# A minibinder against Listeria exonuclease SbcC

A phenylalanine flanked by acidic residues and a serine-rich loop marks the site on this target, a sequence from the Listeria exonuclease SbcC. An 87-residue helical minibinder meets it with its second and third helices.

Target sequence: MNNQDQNLEKQLMELGKEEKKLKEELNTLNWEFDQFSSLQEMLSDSEFSSTSILFGETFKAPRTQILASRIDEIYKNQQTDSTEQTEKYLNTFFGQLTAEQALVSKRLLHVQAEKEQIQNQSINPR

Starting binder: MMSLEEFKELLKRVEEQAEKLPRSDHVRVMLNMAVQFAEIIIELLEEGDYEEAEEKSERLMEFISQVERYAKRKEEEERRGGGRRRR

All structures and binding outcomes here are computed, and none has been checked by experiment.

At the start, the binder's M30, F63, Q66, V67 and Y70 surround that phenylalanine, the target's F48. Binder helix 2 runs from the target's Q35 and S38 toward T58 and K60, while helix 3 faces the acidic E41, D45 and E47. Each candidate carries one binder mutation and is compared with the template, the best design up to that point.

## Q66E

With Q66E, binding to the target holds steady in the model, and the template stays. Q66, on binder helix 3, lies against the target's E47 and F48 and hydrogen-bonds to the E47 backbone. Glutamate keeps the packing but trades that bond for others to the target's S49 and S52, while the binder's R73 gains a salt bridge to E47. The exchanges seem to balance.

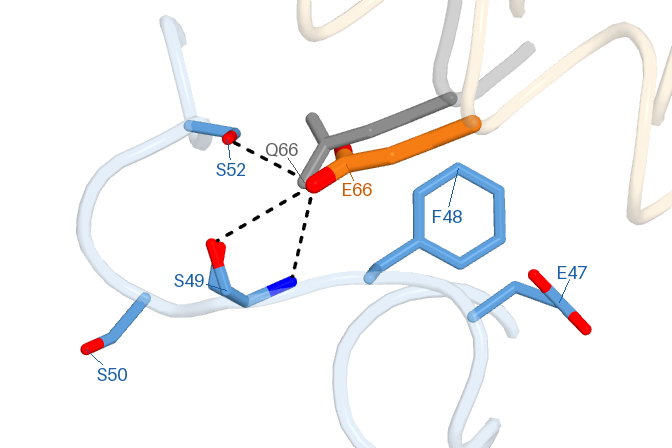
Q66E beside target residues E47, F48, S49, S50 and S52, with the old side chain gray, the new one orange and the target's residues blue. Dashes in these pictures mark polar contacts in a single prediction; the discussion ignores those that don't recur across predictions.

## Q36N

The Q36N variant's engagement with the target likely intensifies. On binder helix 2, glutamine only rests against the target's K60. Asparagine keeps that contact, touches T58 and hydrogen-bonds to its backbone, so the shorter amide appears better matched to the distance. The binder's F37 and F63 leave the target's L54, and F63 picks up I53. This candidate becomes the template.

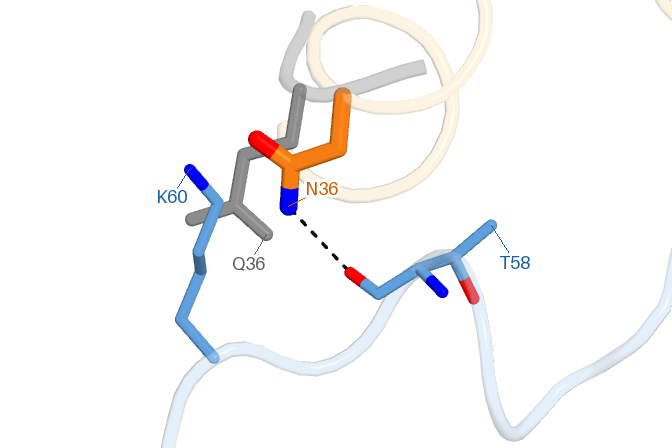
Q36N with the target's T58 and K60.

## S24H

With S24H, the binder is predicted to grip the target less well. This loop serine only grazes the target's D34, whereas histidine hydrogen-bonds to it. However, the binder's F63 loses the target's I53. A new bond at the rim may not repay lost packing nearer the center.

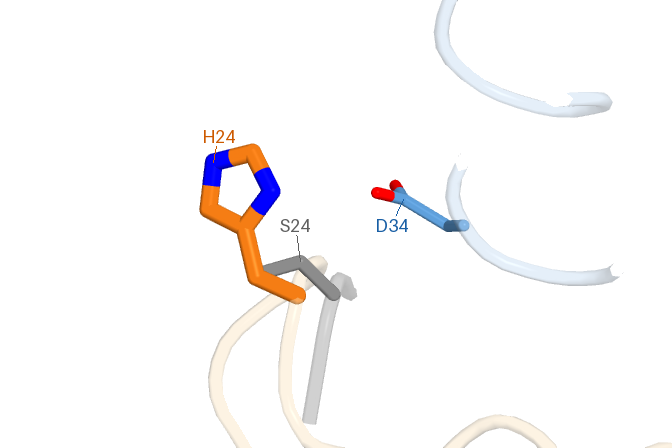
S24H with the target's D34.

## Q66H

For Q66H, we'd expect weaker binding than the template's. In this template, Q66 also touches and hydrogen-bonds to the target's T51. Histidine keeps the packing and the E47 backbone bond and adds another bond to E47, but loses the one to T51. The binder's M33 also leaves the target's F55. The rigid ring may be less able than glutamine to bond with the serine-rich loop.

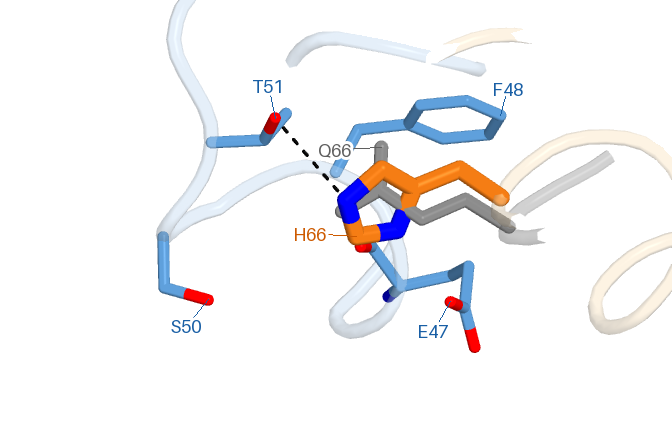
Q66H with the target's E47, F48, S50 and T51.

## R13E

R13E leaves modelled binding about level, and the template is unchanged. Neither residue at this helix 1 position keeps in touch with the target, which probably explains why a charge reversal is tolerated.

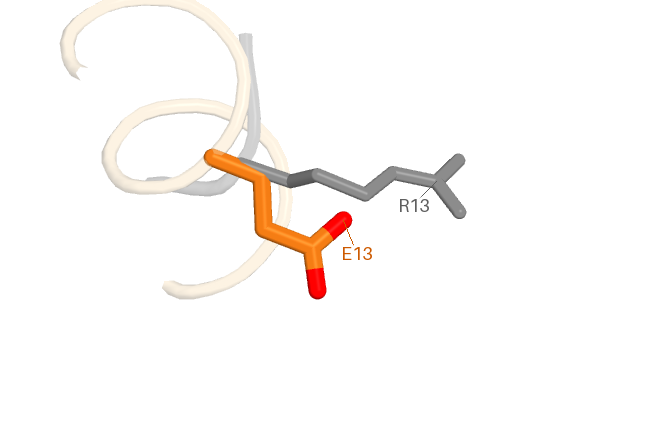
R13E, with no target residue near enough to draw.

## Y70M

The Y70M variant's engagement likely fades sharply. Y70, on binder helix 3, hydrogen-bonds to the target's E41 and lies against E41, D45 and F48. Methionine sustains none of this, the pose shifts, and the binder's V67 comes off F48. Tyrosine seems to anchor this spot by offering a ring to the nonpolar patch and a hydroxyl to its acidic edge.

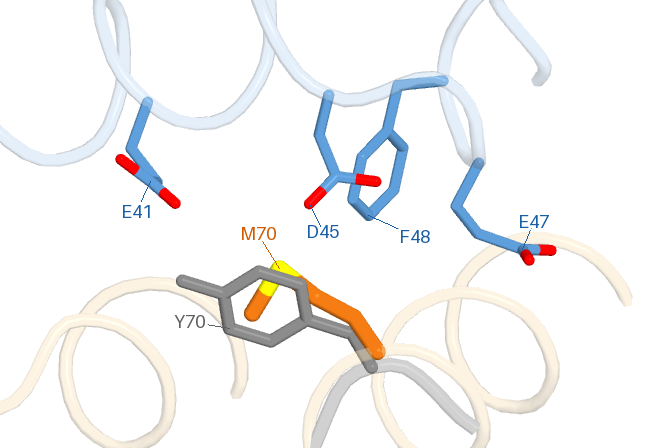
Y70M with the target's E41, D45, E47 and F48.

## M33T

With M33T, the predicted grip loosens. From binder helix 2, methionine reaches the target's M42, F55, T58 and F59, while threonine touches only T58. The short, polar side chain probably leaves this hydrophobic patch underfilled, and a new salt bridge from the binder's K74 to the target's D45 does not compensate.

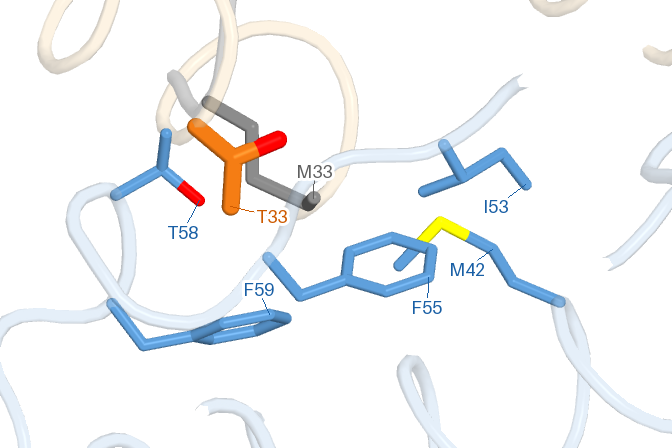
M33T with the target's M42, I53, F55, T58 and F59.

## R69S

We'd expect R69S to bind more weakly than the template. R69, on binder helix 3, forms a salt bridge with the target's E47. Serine still touches E47 but has no charge to pair with it, and the binder's Q66 loses its packing and backbone bond there. Arginine may therefore help hold E47 in place for its neighbor. New contacts from the binder's Y70 to E47 and K74 to D45 fall short of covering the loss.

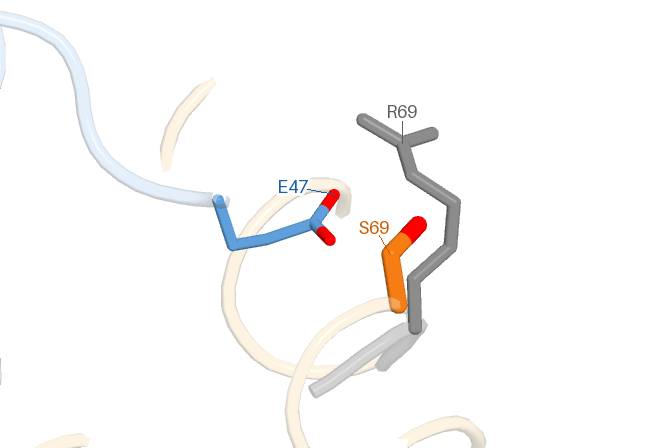
R69S with the target's E47.

## R73K

Modelled binding drops with R73K. Both residues at this helix 3 position form a salt bridge with the target's D45, and the only contact lost is the packing of the binder's Q66 against the target's E47. Arginine's longer reach and broader charged tip may matter, but the contacts do not clearly explain the result.

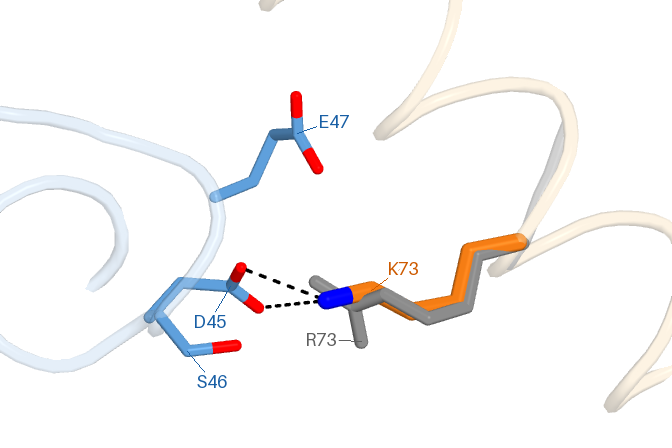
R73K with the target's D45, S46 and E47.

## K74Q

The K74Q variant likely engages the target less firmly. Lysine, one position further along binder helix 3, forms a salt bridge with the target's E41, whereas neutral glutamine finds no lasting partner. This acidic edge appears to want a positive charge.

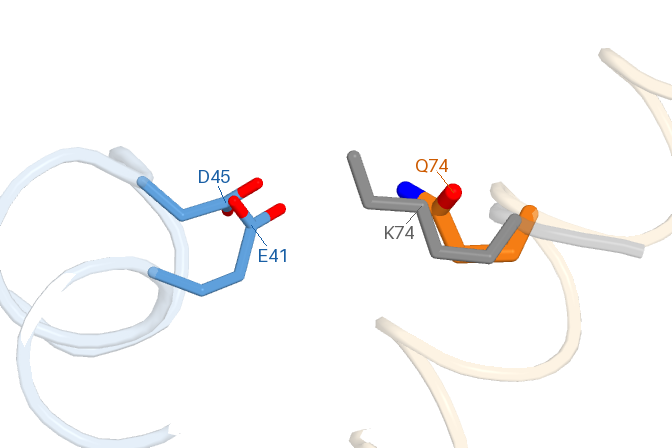
K74Q with the target's E41 and D45.

## H26F

With H26F, the binder is predicted to grip far worse. H26, on binder helix 2, sits against the target's S37, S38 and E41 and hydrogen-bonds to S38. With phenylalanine, the binder has no reliably predicted placement, so new contacts cannot be read. A larger ring unable to hydrogen-bond plausibly clashes with this polar surface.

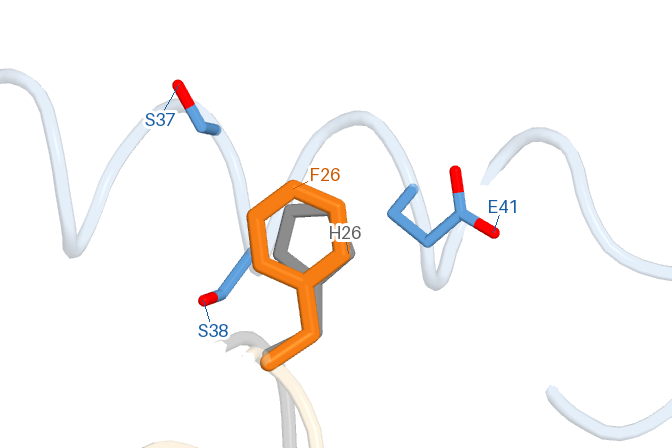
H26F with the target's S37, S38 and E41.

## F37Y

For F37Y, we'd expect stronger binding than the template's. On binder helix 2, phenylalanine rests against the target's I53 and T58. Tyrosine keeps both and also reaches E57. No new hydrogen bond appears, so the gain may come from wider coverage, with a hydroxyl that suits the polar border. This candidate, carrying Q36N and F37Y, becomes the template.

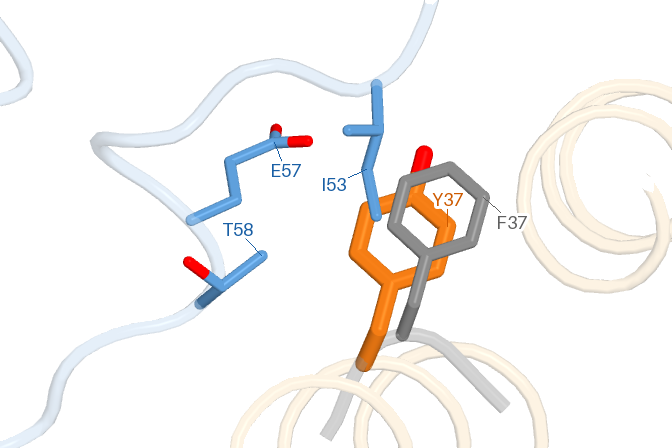
F37Y with the target's I53, E57 and T58.

## Q66G

Q66G makes binding fall steeply in the model. Glycine only brushes the target's E47 and F48, and the hydrogen bonds to E47 and T51 disappear. The binder's Y37 also loses the target's I53 and E57, and its R59 loses S52. Removing the side chain seems to loosen this whole flank, and glycine may weaken the helix too.

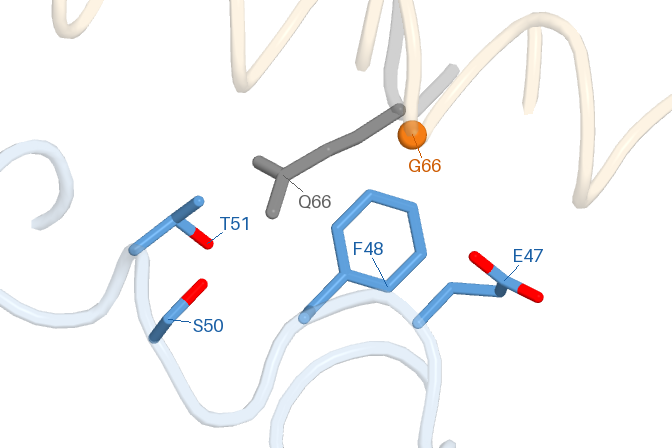
Q66G with the target's E47, F48, S50 and T51.

## Q66S

The Q66S variant's engagement likely weakens greatly. Serine touches only the target's F48 and makes neither of glutamine's hydrogen bonds. The binder's Y70 gains E47, but M33, Y37 and R59 lose the target's F55, I53 and S52, respectively. Polarity without reach appears insufficient here.

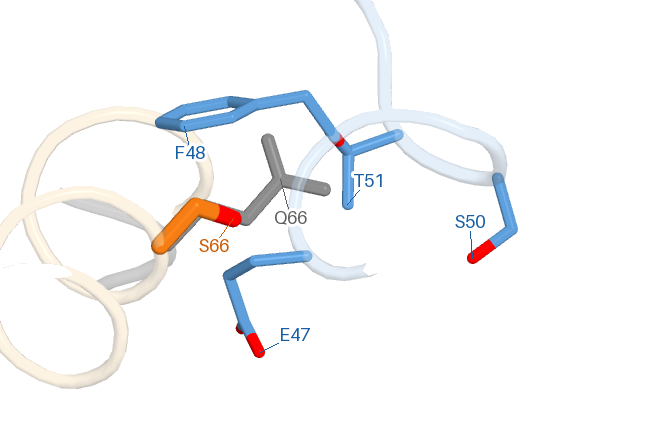
Q66S with the target's E47, F48, S50 and T51.

## N36V

With N36V, the predicted grip is much poorer. Valine still touches the target's T58 and K60 but cannot hydrogen-bond to the T58 backbone. The binder's E39 loses its salt bridge to K60, and its V29 leaves the target's Q35. Since glutamine also lacks the backbone bond and fares worse than asparagine, that bond is a likely source of asparagine's advantage.

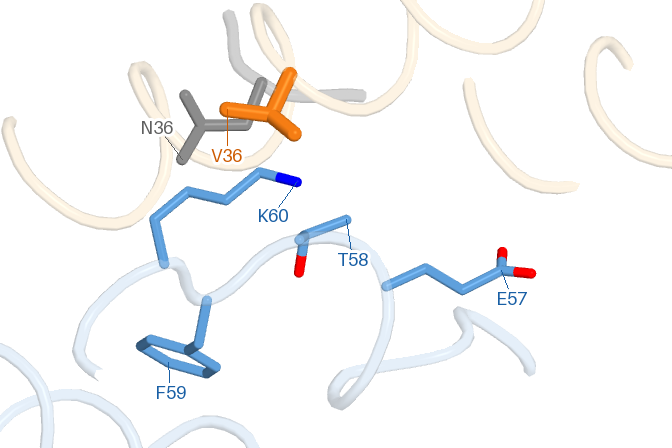
N36V with the target's E57, T58, F59 and K60.

## Q66M

We'd expect weaker binding from Q66M than from the template. Methionine has roughly glutamine's length but touches only the target's F48, without hydrogen bonds. The binder's R59 and E62 let go of the target's S52, R59 moves to I53, Y37 swaps I53 for L54, and F63 gains L54. The loss is milder than with glycine or serine, suggesting that bulk does part of the job and a polar tip the rest.

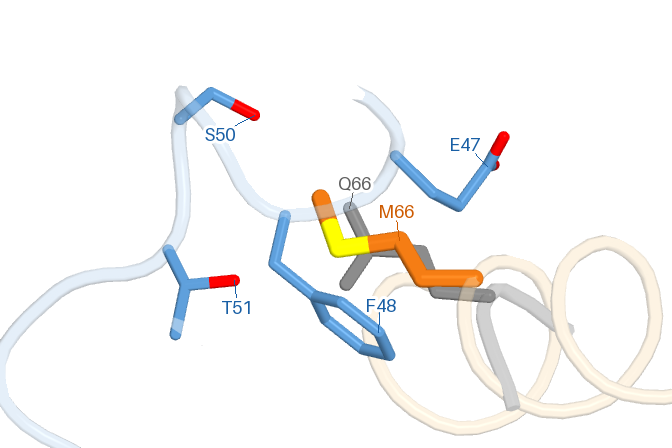
Q66M with the target's E47, F48, S50 and T51.

## V29A

V29A lowers binding, according to the model. Valine on binder helix 2 fits against the target's Q35 and S38, whereas alanine only skims S38. Losing two methyl groups probably opens a gap between the helices.

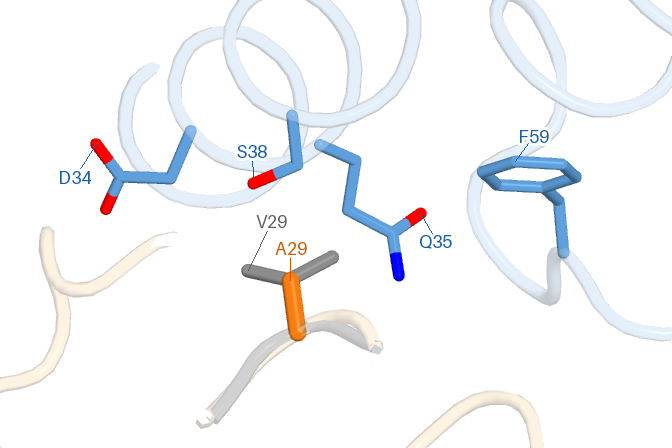
V29A with the target's D34, Q35, S38 and F59.

## R69D

The R69D variant's engagement likely falls away sharply. Aspartate loses the salt bridge to the target's E47 and makes no stable contact. The binder's Q66 also loses E47, and its E62 loses the bond to the target's S52. New contacts from the binder's R23 to D34 and R73 to E47 do not rescue it. The drop exceeds serine's, consistent with charge repulsion on top of lost attraction.

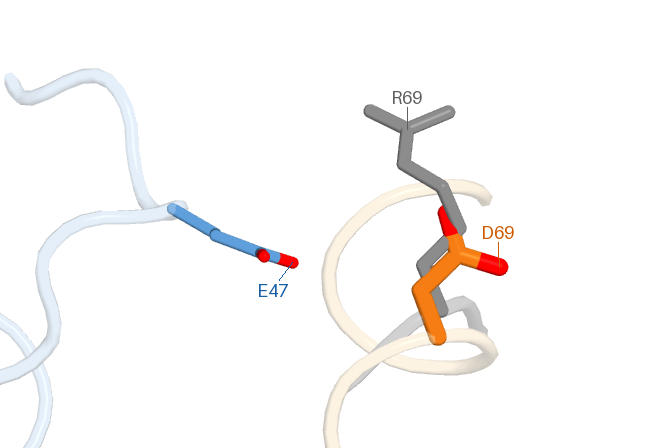
R69D with the target's E47.

## The best design

The best design carries Q36N and F37Y. It is predicted to bind far better than the starting binder, and its interface is modelled with confidence.

Final binder: MMSLEEFKELLKRVEEQAEKLPRSDHVRVMLNMAVNYAEIIIELLEEGDYEEAEEKSERLMEFISQVERYAKRKEEEERRGGGRRRR

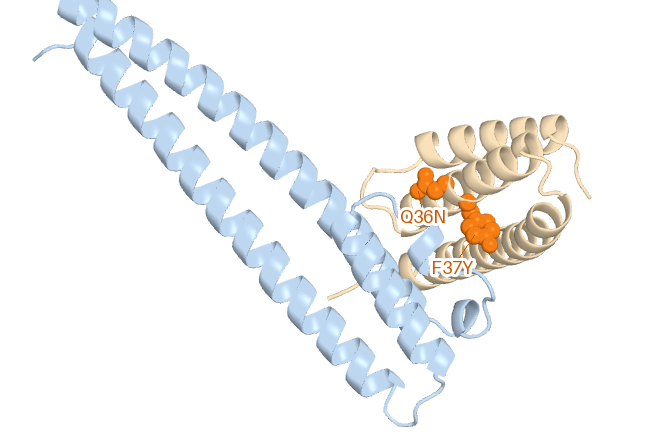
The whole final complex, with the target pale blue, the binder pale orange and the side chains that differ from the start as orange spheres.

## What this target wants

The predictions favor a well-filled hydrophobic center. The binder's long M33 covers the target's M42, F55 and F59, and V29 fills the space beside Q35 and S38. The binder's M30, F63 and V67 also meet the target's F48, though their importance is untested.

Around that center, they favor side chains that combine packing with a well-placed polar group: binder H26 at the target's S38, N36 at the T58 backbone, Y37 beside E57, and Y70 between F48 and E41. Binder position 66 appears to need a long, flexible, polar residue that bonds with the serine-rich loop. Glutamine serves, and glutamate matches it in the starting design.

Along the acidic edge, the predictions favor positive charge, with binder R69 facing the target's E47, R73 facing D45 and K74 facing E41. Even lysine in place of R73 is disfavored.

They argue against shrinking binder positions 29, 33 or 66, putting nonpolar residues at 26, 36, 66 or 70, neutralizing 69 or 74, and placing an acid opposite the target's E47 at 69. An added hydrogen bond is not enough to recommend a mutation, as S24H and Q66H suggest, so each one should also be judged by the contacts it disturbs elsewhere.